Interviewer: This site asks a binder to cover exposed hydrophobic side chains, satisfy bare backbone groups and accommodate the acidic residues around them. The target is a HicB-like antitoxin domain-containing protein from a toxin-antitoxin system, and the binder is an 88-residue minibinder.

The target sequence is: MEKFQVIKNGIVFELEPEEEGGFTITAPSLPGCISYGKTIDEALEMIKDAMRGWLEVAKEEGIDIPEEVEKAVFVTH

The starting binder is: QLRNAEIEISAKELEEALRRIREDVVDIPEDLRLTVRLTGPNRFTITLRIGDRVITFVGKLPEPIKSEATLIKFGAKSAAQLLELLQQ

This is the structural model for those sequences.
Amino acid sequence: MEKFQVIKNGIVFELEPEEEGGFTITAPSLPGCISYGKTIDEALEMIKDAMRGWLEVAKEEGIDIPEEVEKAVFVTH
Amino acid sequence: QLRNAEIEISAKELEEALRRIREDVVDIPEDLRLTVRLTGPNRFTITLRIGDRVITFVGKLPEPIKSEATLIKFGAKSAAQLLELLQQ
């Protein structure tokens, strides 16, 4: 099955179904942020921790952080 | 089971890894180093080094990571997206 997108809290996520089952999830607004879940809902939950880590690195490296991304991560705190 | 908790990947090895998972990144810098490191049963770090830029990302999976192939797969996918950002 091909990649598809889900929008949550103003953030676009890309999900890729795996042959062994489950979904690899990435966030185009946070390049390099990646996680996985057995269901779409689990993948969306799992990527929250990865997003927090990504934001910390982006701030240290001077990478632009879209306002909607910063707000989305703090809402899940 | 995982024998090593840390895997270093050169630019050429990253290209090969991306081809195996059918992801293409045409502009991989030759000085790129990618380190994928297991830091817990289901937690890992991805460190991308290009020149003087060093970026470390933390990932977590719902289940323990059991193979180097899985670790390399997630590391390679992450690196491909980071490369697009860094090359703009």

How do they meet?

Designer: All structures and outcomes here come from computation, not measurement. The binder mainly uses strand 4, helix 2 and the loop between them. The strand lies along a target helix bearing Trp54 and Val57, while helix 2 runs from the target's Glu16 and Glu18 to its Pro31 loop.

Interviewer: With that design as the baseline, is the binder mutant R53Q, K60S, Q81E tighter or looser?

Designer: Looser, by prediction. On strand 4, it gives up Arg53's salt bridge to target Glu61 and Lys60's to target Asp49. On helix 2, it puts an acid where Gln81 hydrogen-bonds to the target's Gly32 backbone. No reliable pose emerges, and any of these mutations could be responsible.

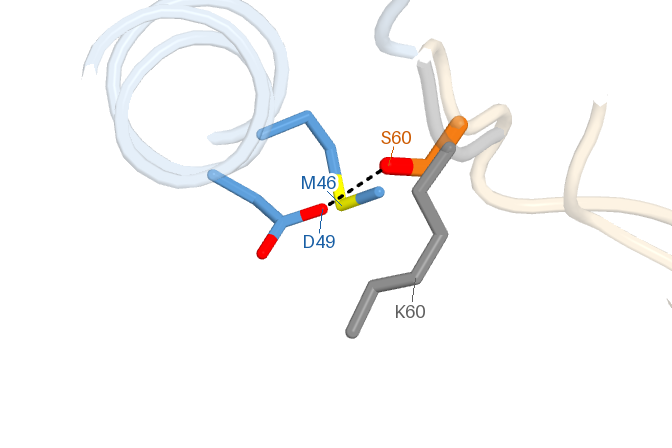
K60S is shown with the old side chain gray, the new one orange, and target Met46 and Asp49 blue. These views use one predicted model apiece and draw its polar contacts as dashes; only those that persist from model to model count as bonds in the text.

Interviewer: If we make E23N, V54E and F57Y, do we lose affinity?

Designer: Yes, predicted affinity falls. The binder's loop residue Glu23 pairs with target Lys3 but sits near the like-charged target Glu16. On strand 4, Val54 grazes target Glu61 and Phe57 rests against target Trp54. The added acid or hydroxyl may be unwelcome, though the mutant's placement is uncertain.

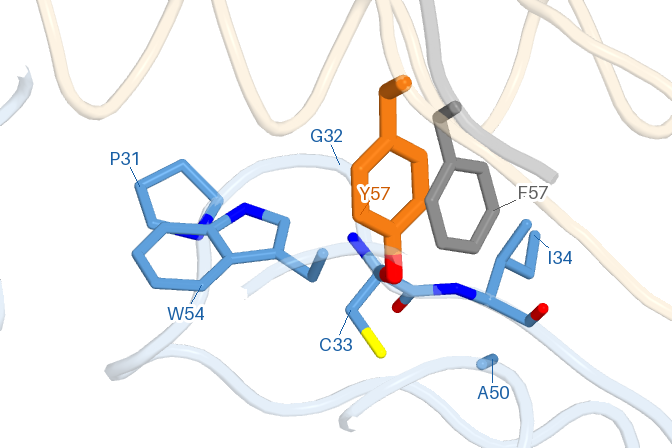
F57Y is shown with target Pro31, Ile34, Ala50 and Trp54.

Interviewer: Is S78Y worth pursuing for binding?

Designer: No, it is expected to bind worse. Ser78, on helix 2, sits against target Gly32 and hydrogen-bonds to its backbone. So close an approach probably leaves no room for a ring, although there is no dependable pose to confirm that.

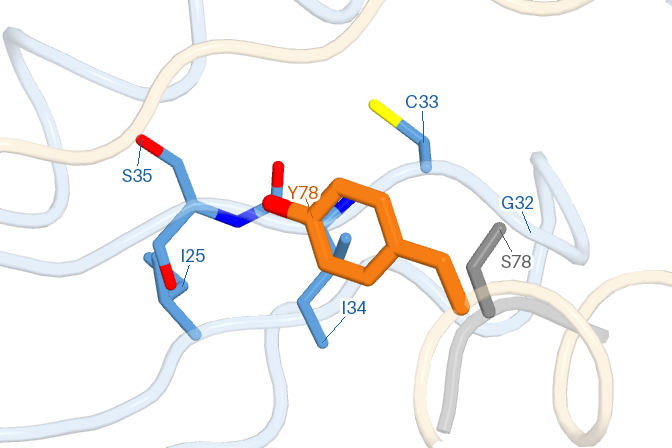
S78Y is laid onto the baseline pose, with target Gly32, Cys33 and Ile34.

Interviewer: What's the verdict on T56I, K60A and Q81T?

Designer: Unfavourable, with weaker predicted binding. Thr56 on strand 4 only brushes target Val57, whereas binder Lys60 reaches target Met46 and Asp49. Threonine may be too short to replace binder Gln81 at the target's Gly32 backbone, but the new contacts are unresolved and no mutation is isolated.

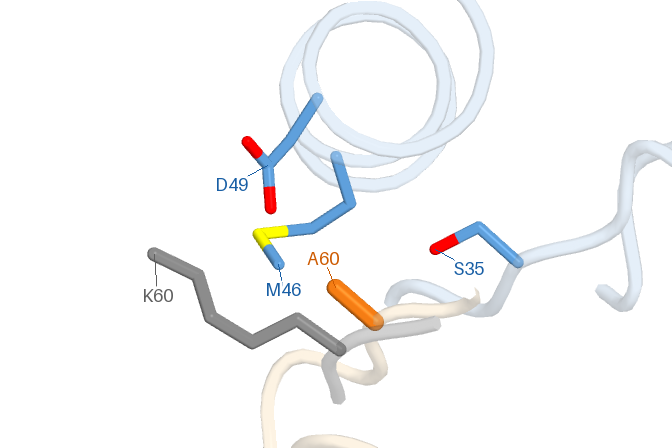
K60A is shown with target Ser35, Met46 and Asp49.

Interviewer: Does binding survive I55V intact?

Designer: No, it weakens in the model. Ile55 on strand 4 leans on target Val57 and Glu61. Valine keeps the branching but loses a carbon, which may loosen that packing. Where the mutant settles is unclear.

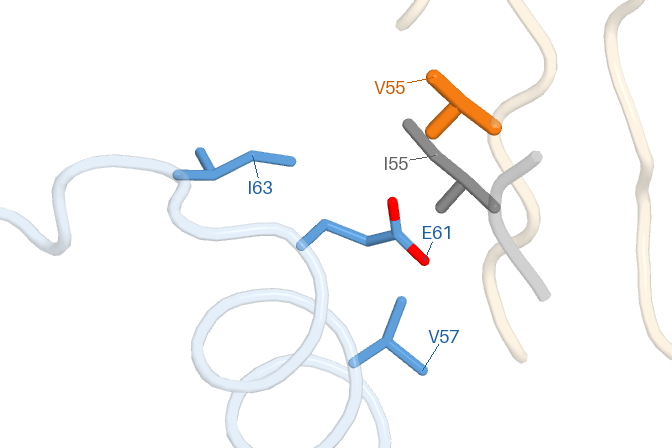
I55V is shown with target Val57, Glu61 and Ile63.

Interviewer: Against the baseline, is the I55M, T56Y, S78A mutant tighter or looser?

Designer: Looser, as computed, with no settled pose. Strand 4 trades two beta-branched residues near target Val57, a kind that suits strands, for a flexible chain and a large ring. Alanine also removes the binder hydroxyl that can bond to target Gle32's backbone. These possible costs cannot be separated.

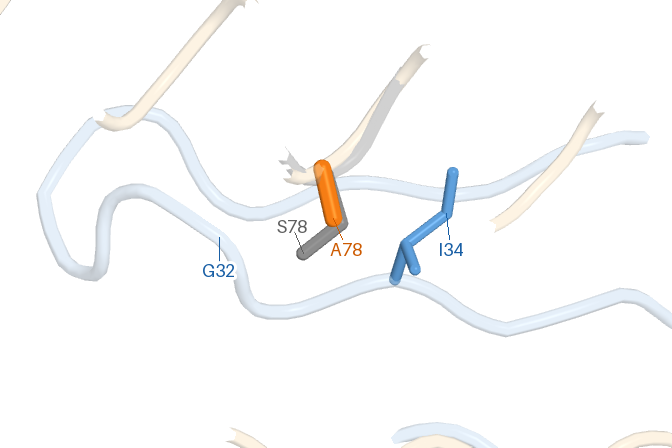
S78A is shown with target Gly32 and Ile34.

Interviewer: Do we lose affinity with I55L, V58S and L82K?

Designer: Yes, modelled affinity drops. Leucine reshapes the side chain facing target Val57. Val58 on strand 4 skims target Ala50, and Leu82 on helix 2 skims target Pro31 and Gly32. Polar replacements may suit those nonpolar neighbours poorly, but the mutant cannot be placed reliably.

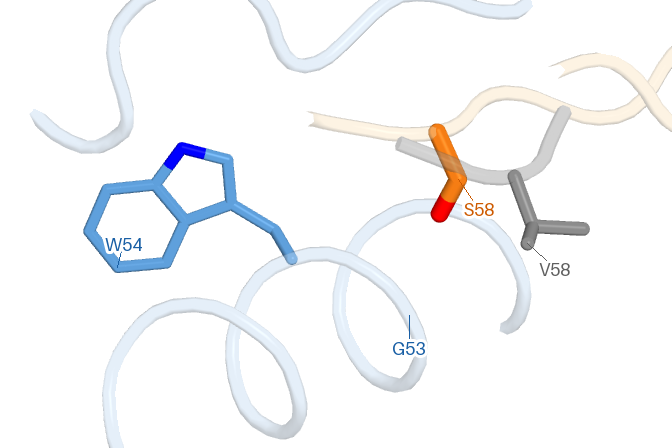
V58S is shown with target Gly53 and Trp54.

Interviewer: Is R53H worth pursuing?

Designer: No, it is predicted to bind worse. Histidine is shorter than arginine and mostly neutral, so it probably cannot maintain the salt bridge from strand 4 to target Glu61. That inference rests on the baseline, since the mutant's pose is uncertain.

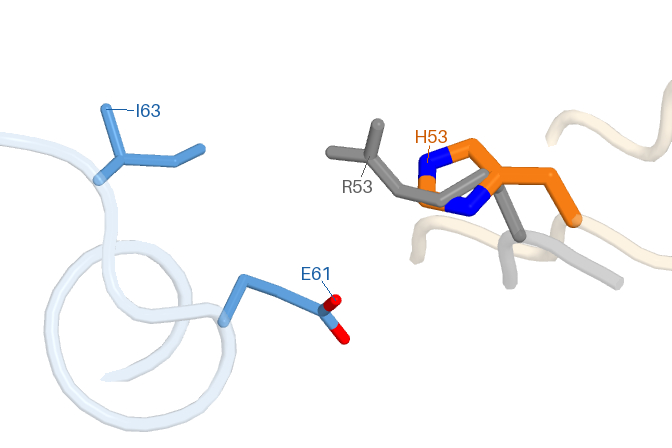
R53H is shown with target Glu61 and Ile63.

Interviewer: What's the verdict on E23L, F57L and L82A?

Designer: Neutral. Predicted binding is about the same. Binder Leu23 gives up both the attraction to target Lys3 and the repulsion from target Glu16. Binder Leu57 meets target Pro31 and Gly32 instead of Trp54, and binder Ala82 touches that proline too.

Strand 4 gains a backbone hydrogen bond to target Ile34, while its Arg53 and Ile55 lose their hold on the target helix. The gains and losses seem to cancel, and the starting design remains the baseline.

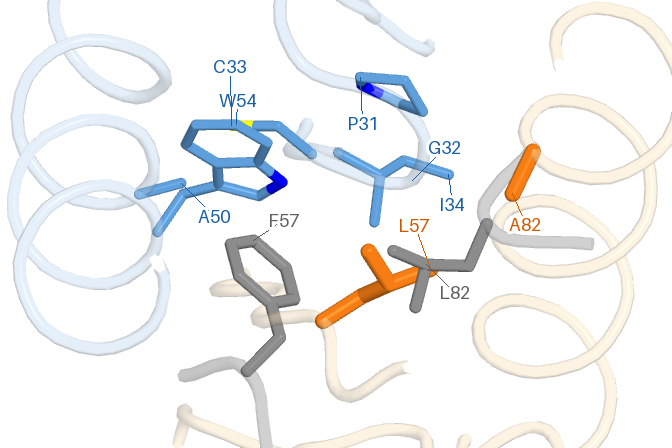
F57L and L82A are shown with target Pro31, Gly32 and Trp54.

Interviewer: Does binding survive F57H, L61D and K73Y intact?

Designer: No, it is computed to weaken, and the pose becomes doubtful. Binder Phe57 and the loop residue Leu61 lie against target Trp54 and Tyr36 respectively, and both turn polar. On helix 2, Lys73 loses the charge that pairs with target Glu18. Each is a plausible cost.

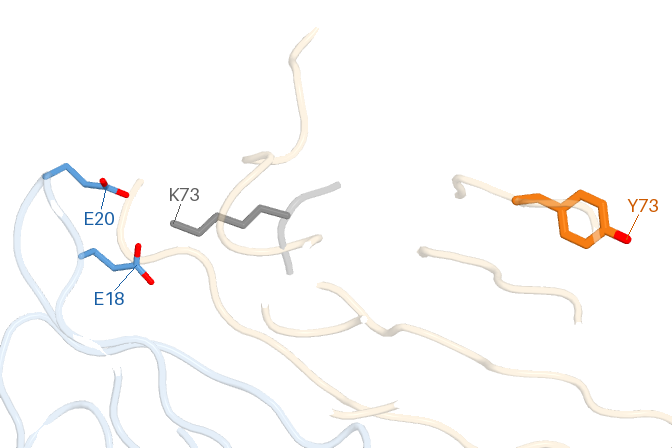
K73Y is laid onto the baseline pose, with target Glu18 and Glu20.

Interviewer: Is the F57Y, K77I, Q81V mutant a tighter or a looser binder?

Designer: Looser, the prediction says. Lys77 on helix 2 bridges to target Glu16 and Glu18, and nearby Gln81 bonds to the target backbone. Isoleucine and valine side chains can do neither job. Tyrosine again adds a hydroxyl near target Trp54, but its share is unknown, as are the new contacts.

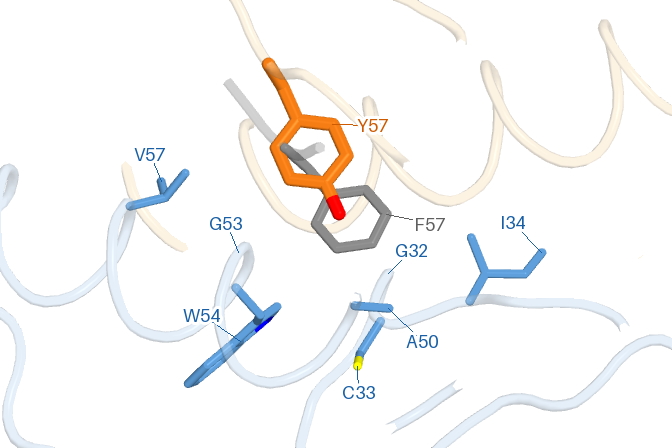
F57Y is shown with target Ile34, Gly53, Trp54 and Val57.

Interviewer: If we make R53V, F57D and F74W, do we lose affinity?

Designer: Yes, it is expected to fall. The salt bridge to target Glu61 goes, and an acid replaces the ring beside target Trp54. Phe74 on helix 2 nestles among target Thr24, Ile34 and Tyr36, where tryptophan may be too large. No trustworthy pose distinguishes these explanations.

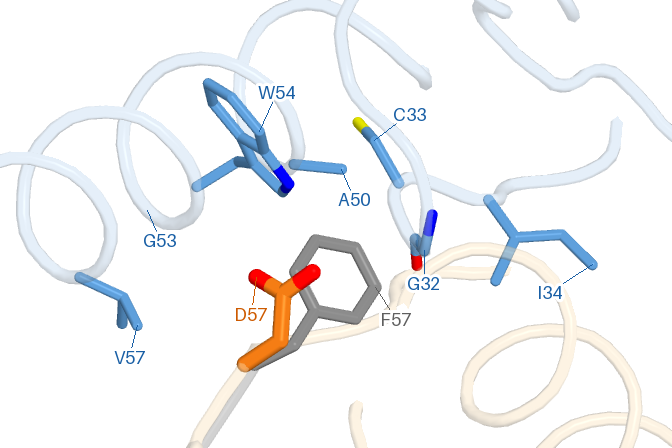
F57D is laid onto the baseline pose, with target Ile34, Trp54 and Val57.

Interviewer: Is the K60A, L82V, L85W mutant worth pursuing for binding?

Designer: Yes, it is predicted to bind better, and it becomes the baseline. Ala60 on strand 4 gives up lysine's contacts with target Met46 and Asp49, keeps the backbone bond to target Ser35, touches target Ala50 and pairs backbone to backbone with target Ile34. On helix 2, Val82 sits more fully against target Pro31, while Trp85 keeps the contact with that proline but not with target Ile63.

Elsewhere, binder Arg22 and Arg43 gain salt bridges to target Glu19 and Asp49 respectively, as binder Arg53 and Ile55 lose their contacts. A small residue may let the strand draw closer, but K60A also appears in a losing mutant, so the credit belongs to the combination.

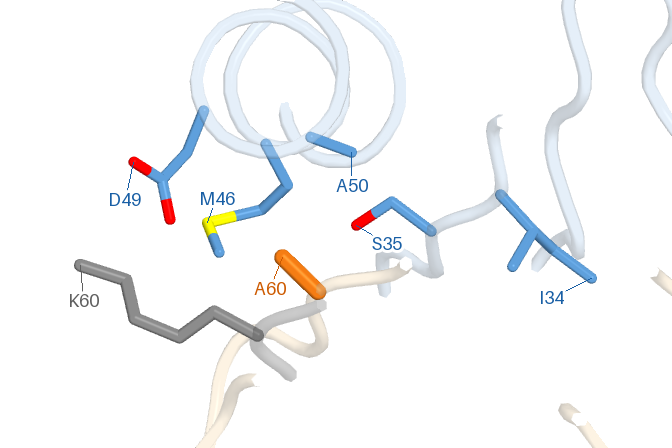
K60A is shown with target Ile34, Ser35, Asp49 and Ala50.

Interviewer: What's the verdict on adding L61M?

Designer: Unfavourable, with weaker modelled binding. This binder loop residue moves from target Ser35 to Tyr36. Binder Pro62 gains contact with target Glu42, but binder Ala60 leaves target Ala50 and the salt bridge to target Glu19 breaks. The longer side chain may nudge the binder out of position.

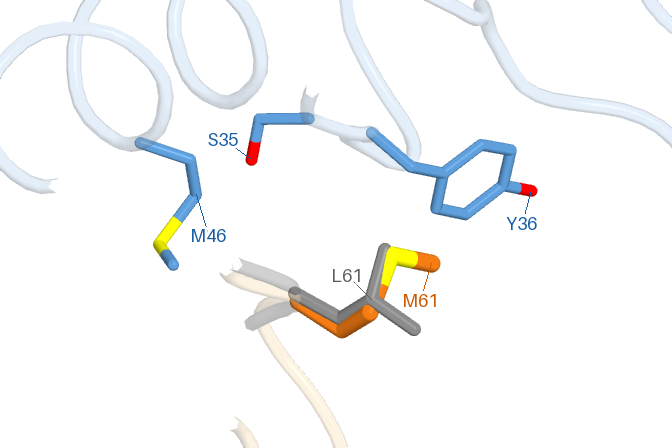
L61M is shown with target Ser35, Tyr36 and Met46.

Interviewer: Does binding survive F57R intact?

Designer: Yes, it is predicted to stay about level. Binder Phe57 now touches target Pro31, Gly32 and Trp54. Arginine loses the aromatic contact but hydrogen-bonds to the target's Pro31 backbone and pairs with target Glu61, while the bridge to target Glu19 is lost. The new polar contacts apparently compensate, and the baseline keeps phenylalanine.

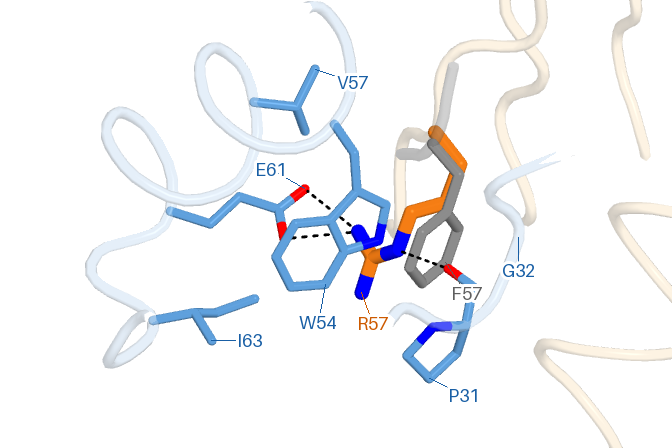
F57R is shown with target Pro31, Gly32, Trp54 and Glu61.

Interviewer: On this baseline, is S78Y tighter or looser?

Designer: Far looser, by prediction, with no credible pose. Binder Ser78 is tucked against target Gly32 and Ile34, still bonded to the glycine's backbone. Tyrosine loses in both backgrounds, which suggests that this spot needs a small side chain.

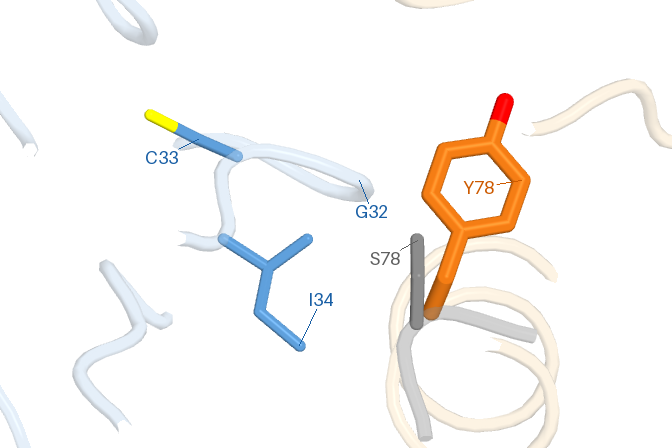
S78Y is shown with target Gly32, Cys33 and Ile34.

Interviewer: If we make V58A, do we lose affinity?

Designer: No, predicted affinity rises greatly, and this mutant becomes the baseline. Val58 on strand 4 sits against target Gly53, whereas alanine meets target Val57, and binder Thr56 gains contact with target Glu61. Less bulk may seat the strand better along the target helix. Some contacts disappear, including binder Glu63's salt bridge to target Lys38, so contacts alone don't explain the size of the gain.

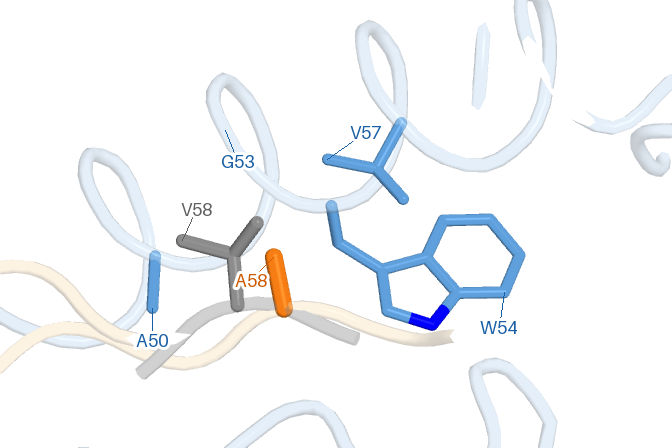
V58A is shown with target Ala50, Gly53, Trp54 and Val57.

Interviewer: Is the D24T, A58I, K77R mutant worth pursuing?

Designer: No, it is computed to bind far worse, and its pose is unresolved. The binder's loop residue Asp24 has no lasting target contact. Isoleucine puts bulk back where alanine meets target Val57, and arginine keeps the charge but changes the shape facing target Glu16 and Glu18. Crowding at binder position 58 would fit the V58A result, though it is not isolated here.

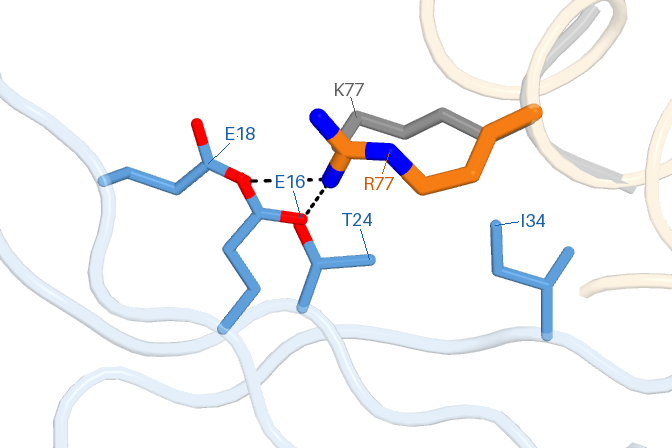
K77R is shown with target Glu16, Glu18, Thr24 and Ile34.

Interviewer: Which design is best overall?

Designer: The one carrying V58A, K60A, L82V and L85W. It has a confidently modelled interface and is predicted to bind far better than the start.

Its sequence is: QLRNAEIEISAKELEEALRRIREDVVDIPEDLRLTVRLTGPNRFTITLRIGDRVITFAGALPEPIKSEATLIKFGAKSAAQVLEWLQQ

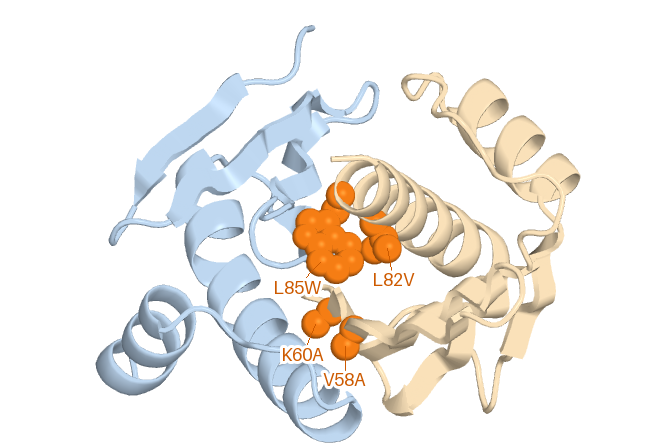
The final complex shows the target in pale blue and the binder in pale orange, with side chains that differ from the start as orange spheres.

Interviewer: So what does this target want from a binder?

Designer: The predictions favor small side chains where strand 4 approaches the target. Binder Ala58 has the clearest support, while Ala60, whose backbone bonds to target Ile34 and Ser35, is supported only together with Val82 and Trp85, which cover the target's Pro31. Binder Phe57 and Phe74 supply aromatic packing against target Trp54 and Tyr36 respectively, although arginine serves about equally at position 57.

Around that core, the favored design keeps Ser78 and Gln81 as hydrogen-bond partners for the target's Gly32 backbone. Its Arg22, Arg43, Lys73 and Lys77 offer positive charges to the target's acids, though none is tested alone. The predictions argue against bulk at binder positions 58 and 78, and against methionine in place of the binder's Leu61.